# Side-chain replacements in a minibinder against pyruvate formate lyase activating enzyme

The starting design was an 84-residue minibinder, modelled against a strand edge and neighboring helix of pyruvate formate lyase activating enzyme from Desulfotruncus arcticus.

Target sequence, possibly a single domain: MLAQPVFSEALLDVAKQNGLDVALDTSGFGDGDLLQRLARKADHILYDLKAMQDEAHQAYTGVSNRLILSNLRQLAAAGLQRKVIIRLPLISGVNDGDGNISAVGQLMREFSLTAATLLPYHGLGLSKSRGIGREQEIFAPPSSERLEQIAQLLHGYGVTVRVRE

Starting binder: GTLTIDPLPDGDGLRFRYRDDDDDDDKELVARIRFGDDDNPEVEARSDDDDFEFSFNFDDGSLSLSLRNGDIPILKLNFAAFFR

The two are predicted to dock like this:
Amino acid sequence: MLAQPVFSEALLDVAKQNGLDVALDTSGFGDGDLLQRLARKADHILYDLKAMQDEAHQAYTGVSNRLILSNLRQLAAAGLQRKVIIRLPLISGVNDGDGNISAVGQLMREFSLTAATLLPYHGLGLSKSRGIGREQEIFAPPSSERLEQIAQLLHGYGVTVRVRE
Amino acid sequence: GTLTIDPLPDGDGLRFRYRDDDDDDDKELVARIRFGDDDNPEVEARSDDDDFEFSFNFDDGSLSLSLRNGDIPILKLNFAAFFR
Repeated sequence: MLAQPVFSEALLDVAKQNGLDVALDTSGFGDGDLLQRLARKADHILYDLKAMQDEAHQAYTGVSNRLILSNLRQLAAAGLQRKVIIRLPLISGVNDGDGNISAVGQLMREFSLTAATLLPYHGLGLSKSRGIGREQEIFAPPSSERLEQIAQLLHGYGVTVRVRE
Repeated sequence: GTLTIDPLPDGDGLRFRYRDDDDDDDKELVARIRFGDDDNPEVEARSDDDDFEFSFNFDDGSLSLSLRNGDIPILKLNFAAFFR
């Protein structure tokens, strides 16, 4: 890893010095100490949770969710939970089932996370590689009715839900 | 305005997006900075609004970055010691 951490911290410092609102958009996969340092400087942390079951997460994204969940726990333990907005990129039939959503809700309640955004995903599929094999599938977002059901389920865990796009 | 920062997938760079949250609510500047192993970072910037002016200069280990909205400075960063 090159000097990206030093540049990132300097950029956040200058952005805050200039009165900007700062959001970190992250999957949470990476160095937890760096993430926490950046999170202290930012105003919001947009944190993606793609699947709560690790096997499903690896199948969907190509990486384990264990580090992602550990980093999120550490953010909450450091008292930064009020900056966190959980983002759920939802694909019909993949991660929009009650089992996954209830696991998200339970985790959010445990970590005192109260804000979530549902992102209905419609795209050309999962990309697990940067090298380019264009292994794409077409995925559909959950229906509007399903999104309302998901929002109501999460409301039961004390989570305020927005739907975007 | 809001500055959103996320790492690029290969870990060698950043994407950042700036939105002015006033009444011009669909205007966005997106910039990507990739640091690589060579001496010259790759920089790519795009804007939906001609009023956004983004400049980036990397020279002799020093980096300067500037974003303006018309005559209004949004962000200016000068970083004189660039890592190796």

The binder's first strand formed backbone hydrogen bonds with target Asp21, Ala23 and Asp25. Its hydrophobic side chains covered the helix, with Leu14, Ile33, Phe35, Leu63 and Leu77 gathered around target Phe7.

All structures and binding effects here were computed, not measured. Each round modified the best design so far, called the reference, and was compared with it.

## Round 1: I5V

Binder Ile5, on the first strand, touched target Leu11 and Leu12. Valine came out ahead in the prediction and entered the reference. It kept Leu12 and the backbone hydrogen bonds, while binder Phe16 reached Leu11 and binder Leu75 lost target Val14 and Ala15. The smaller side chain may have let the sheet settle differently.

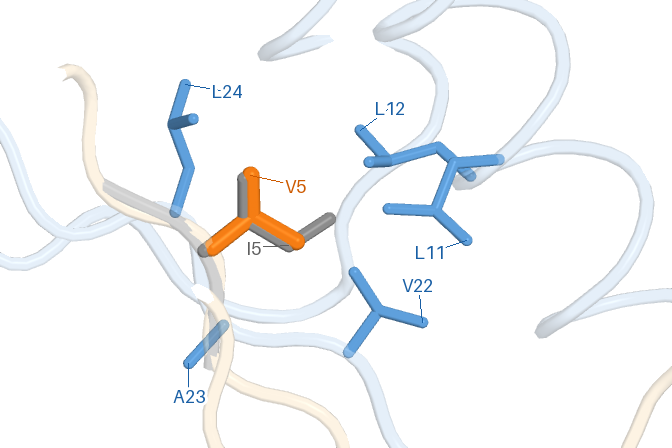
I5V near target Leu11 and Leu12, with the old side chain gray, the new one orange and target residues blue. These views use one predicted model apiece and draw its polar contacts as dashes; a bond that most other predictions lack is treated as absent in the text.

## Round 2: F83L

Binder loop residue Phe83 rested against target Ala3. The prediction was essentially level, so the reference stayed. Leucine only grazed Ala3, suggesting that this contact mattered little.

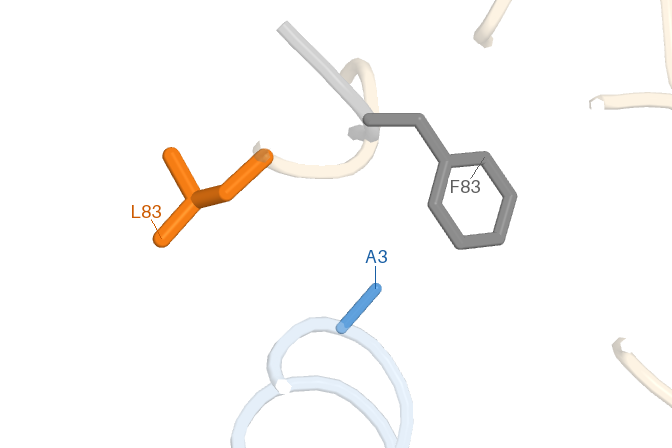
F83L beside target Ala3.

## Round 3: F35M

From another binder loop, Phe35 contacted target Met1 and Phe7. Methionine came out far behind in the prediction, and the binder could not be placed reliably. A flexible chain probably could not reproduce the phenyl ring's fit against Phe7.

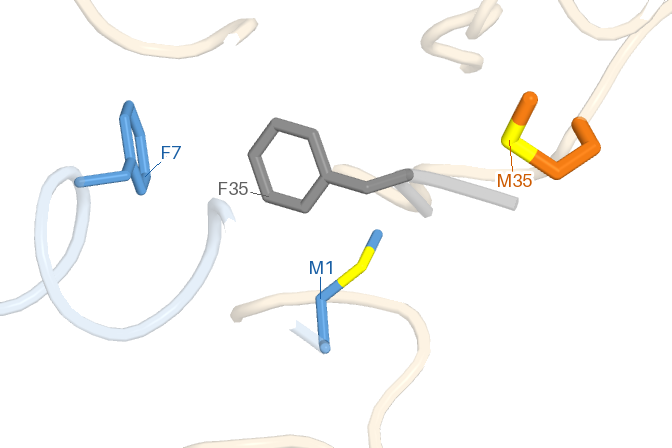
F35M overlaid on the earlier pose, with target Met1 and Phe7.

## Round 4: F35T/L63V

Binder Phe35 and sixth-strand Leu63 both touched target Phe7. The prediction put this pair far behind, with no dependable binding geometry. Shortening both likely opened the pocket around Phe7, though their separate effects were unresolved.

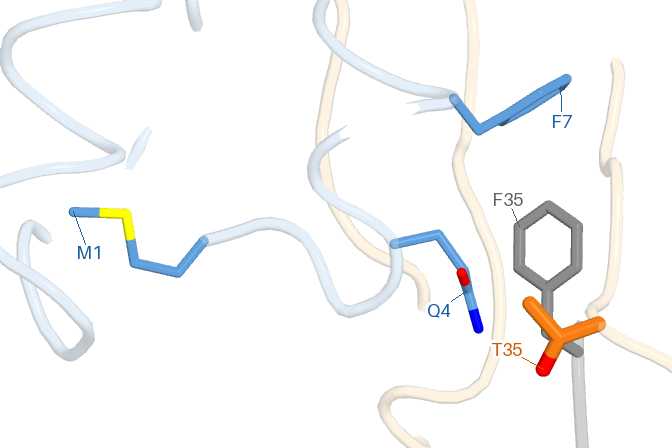
F35T with target Met1, Gln4 and Phe7.

## Round 5: N40T/F54L/F82Y

Binder Asn40 (loop) and Phe54 (fifth strand) lacked steady target contacts, while loop residue Phe82 touched target Ala3 and Phe7. The combination fell far behind in the prediction, leaving its placement uncertain. The added hydroxyl or altered packing within the binder could have been responsible, but no replacement was isolated.

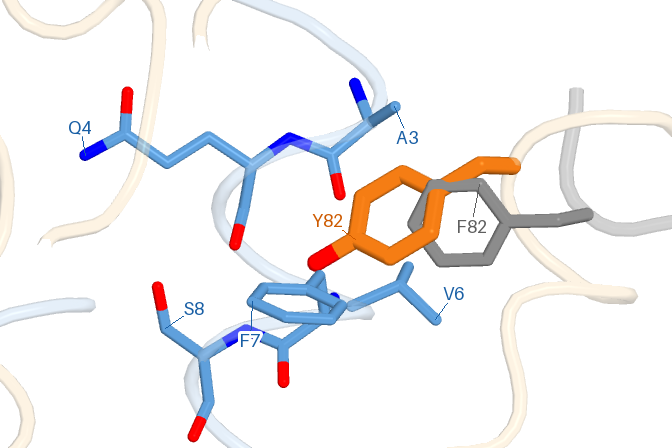
F82Y overlaid on the earlier pose, near target Ala3 and Phe7.

## Round 6: L14M

Leu14, on the binder's second strand, lay against target Phe7 and Ser8. Methionine came out about even in the prediction and was not kept. It touched the same residues, apparently serving as a comparable hydrophobic filler.

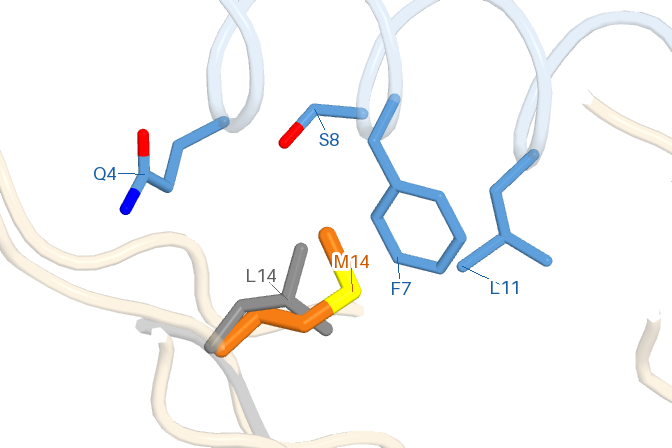
L14M among target Gln4, Phe7, Ser8 and Leu11.

## Round 7: L77Q

On the binder's seventh strand, Leu77 met target Phe7 and Ala10. Glutamine landed far behind in the prediction, without a convincing docked arrangement. Its amide was probably costly to bury against this nonpolar helix face.

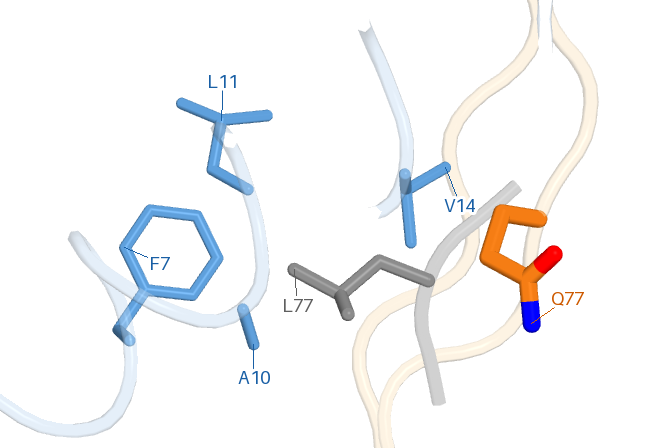
L77Q facing target Phe7, Ala10, Leu11 and Val14.

## Round 8: L77F

The same leucine, against target Phe7 and Ala10, became phenylalanine. This also came out far behind in the prediction, and no trustworthy complex emerged. Hydrophobicity alone seemed insufficient, perhaps because the rigid ring was too bulky.

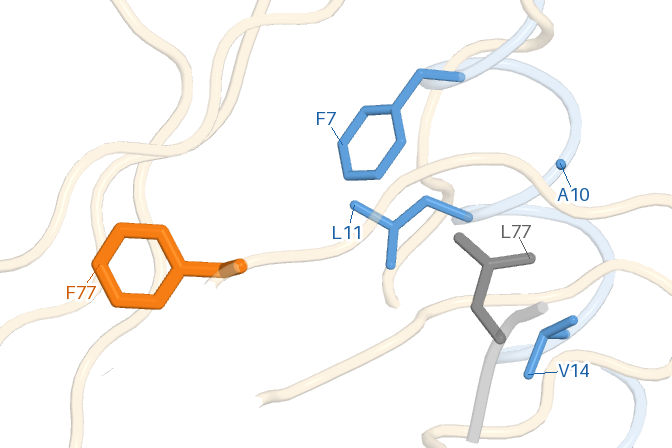
L77F overlaid on the earlier pose, near target Phe7 and Ala10.

## Round 9: D6R

Asp6, on the binder's first strand, sat against the similarly charged target Asp25. Arginine came out far ahead in the prediction and joined the reference. It formed salt bridges with target Asp25 and Asp48, despite approaching target Arg87, while binder Arg17 lost its bridge to Asp25. Removing repulsion beside the paired strands probably helped, and the new bridges may have added to that.

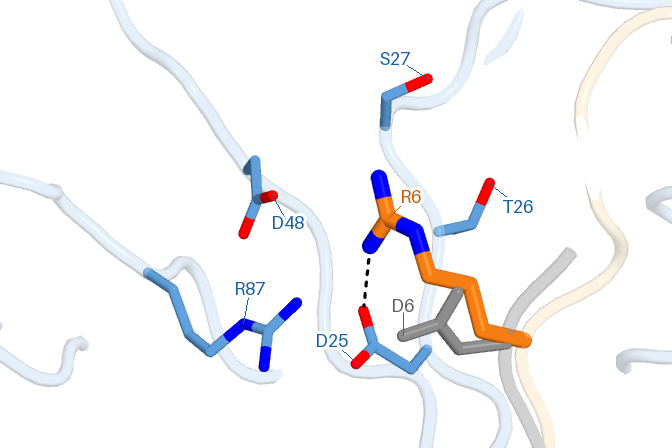
D6R with target Asp25, Asp48 and Arg87.

## Round 10: F35Y

Binder Phe35 now touched target Ala3, Gln4 and Phe7. With tyrosine, the design dropped far behind in the prediction and had no reliable placement. Even one added hydroxyl seemed too much, suggesting a snug, nonpolar site.

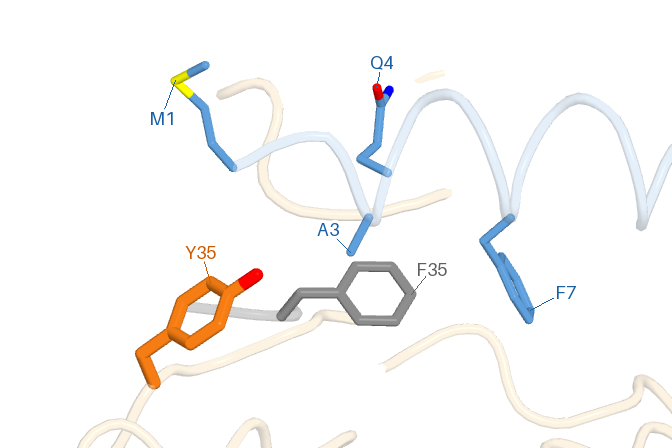
F35Y overlaid on the earlier pose, near target Ala3, Gln4 and Phe7.

## Round 11: F82Q

In this reference, binder Phe82 contacted target Val6. The prediction hardly moved, and glutamine was not adopted. It made no lasting target contact, so the ring appeared dispensable.

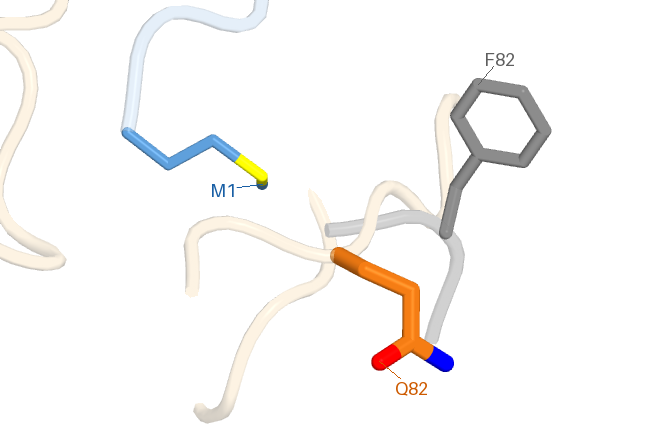
F82Q near target Met1, with the old binder overlaid on the new pose.

## Round 12: L65E

Leu65, on the binder's sixth strand, only brushed target Phe7. Glutamate came out far behind in the prediction, with the binding mode unresolved. Losing so slight a contact hardly explained this. More likely, a charge was poorly tolerated within the hydrophobic cluster.

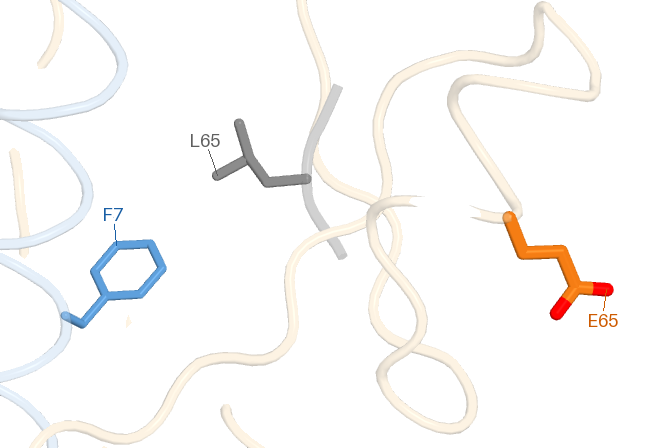
L65E overlaid on the earlier pose, beside target Phe7.

## Round 13: K76E

Binder Lys76, on the seventh strand, made glancing contact with target Val14. Reversing its charge left the prediction about level and the reference unchanged. Glutamate was equally peripheral, which probably made the charge unimportant.

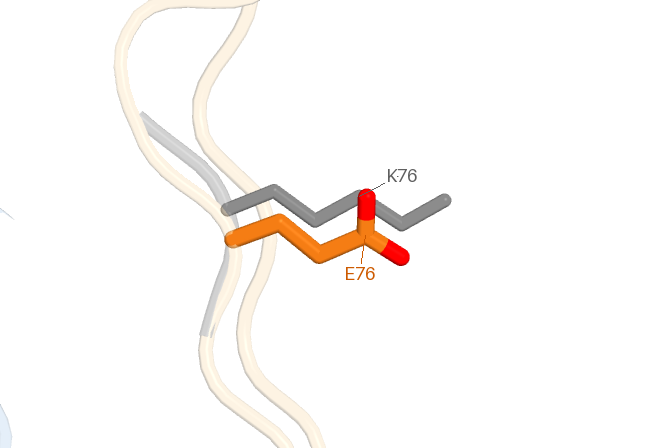
K76E, with no target residue near enough to draw.

## Round 14: P7D/I72R

The binder's first-strand Pro7 touched target Leu24, whereas its seventh-strand Ile72 had no steady partner on the target. Together the replacements came out ahead in the prediction, and both were carried forward.

Asp7 hydrogen-bonded to the backbone of target Met1, Leu2 and Ala3, while Arg72 stayed off the interface. Some contacts disappeared, including binder Arg6's bridge to target Asp48. A carboxylate suits exposed backbone NH groups, making Asp7 a plausible contributor, but it was not tested alone.

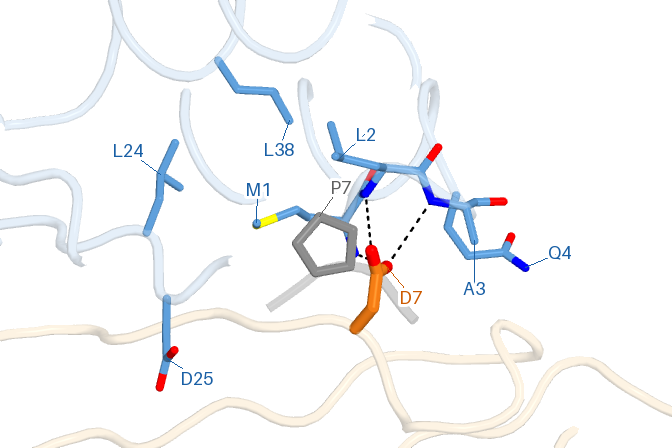
P7D with target Met1, Leu2, Ala3 and Leu24.

## Round 15: L14H/L77M

Binder Leu14 contacted target Met1 and Phe7, and binder Leu77 met Phe7, Ala10 and Leu11. This pair finished behind in the prediction. His14 kept Phe7 and hydrogen-bonded to target Gln4, and Met77 retained leucine's partners, but binder Leu63 lost Phe7. Poorer hydrophobic packing, from either replacement, may have outweighed the new bond.

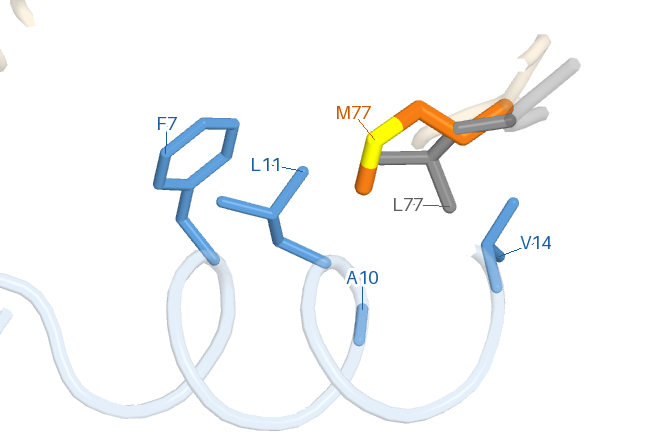
L77M against target Phe7, Ala10, Leu11 and Val14.

## Round 16: R6M/L75F/A81I

Binder Arg6 bridged to target Asp25, and seventh-strand Leu75 skimmed target Leu11, Val14, Asn18 and Leu20. Binder loop residue Ala81 had no consistent target contact. The prediction placed the trio ahead, making it the reference.

Met6 lay against Asp25 without a salt bridge, Phe75 engaged Leu11, Val14 and Asn18, and Ile81 remained off the interface. The larger ring may have covered the helix better, although credit could not be assigned. The result also suggested that position 6 did not require a positive charge.

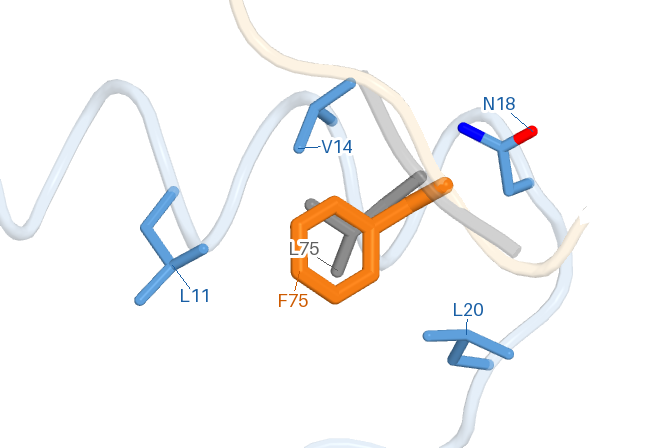
L75F with target Leu11, Val14, Asn18 and Leu20.

## Round 17: D48N

The binder's own Asp48 sat in a loop without steady target contact. Asparagine came out roughly even in the prediction and was not retained. It found no partner either, consistent with a position outside the interface.

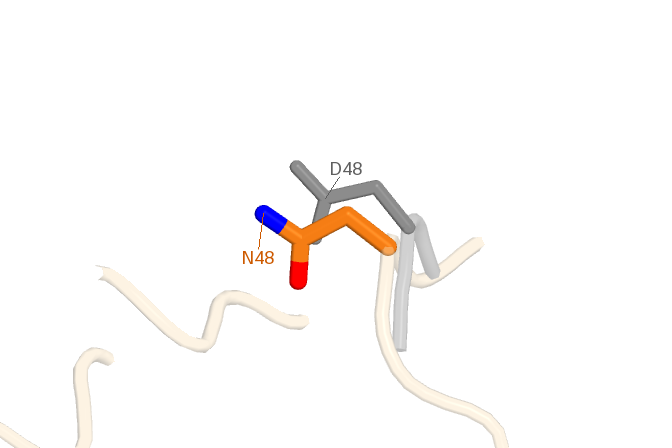
D48N, with no target residue within drawing range.

## The resulting design

The best design carried I5V/R6M/P7D/I72R/L75F/A81I. It came out far ahead of the start in the prediction, with a confidently modelled interface.

Final binder: GTLTVMDLPDGDGLRFRYRDDDDDDDKELVARIRFGDDDNPEVEARSDDDDFEFSFNFDDGSLSLSLRNGDRPIFKLNFAIFFR

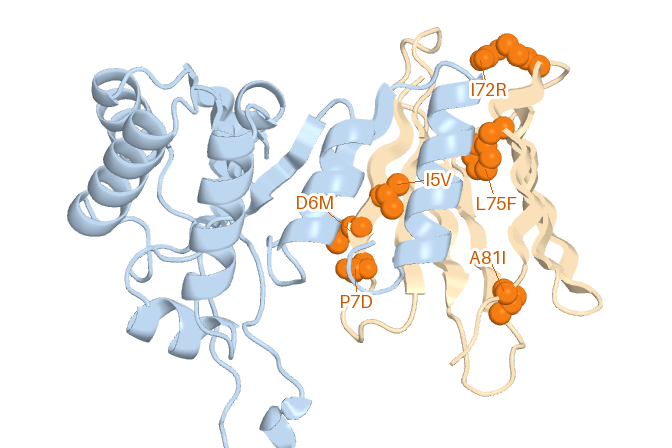
The final complex, with the target pale blue, the binder pale orange and side chains differing from the start as orange spheres.

## What this target wants from a binder

The predictions favored a first strand paired with target Asp21, Ala23 and Asp25, with valine preferred over isoleucine at binder position 5. At position 6 they favored losing the negative charge, through arginine or, alongside other replacements, methionine. Aspartate at 7 suited the target's N-terminal backbone and phenylalanine at 75 suited its helix, though both were judged only in combinations.

Around target Phe7, the predictions favored a closely fitted hydrophobic pocket: phenylalanine at binder position 35, leucine at 65 and 77, and leucine or methionine at 14. They argued against methionine or tyrosine at 35, a negative charge at 65, and an amide or aromatic ring at 77. The single replacements tried at binder positions 48, 76, 82 and 83 made little predicted difference.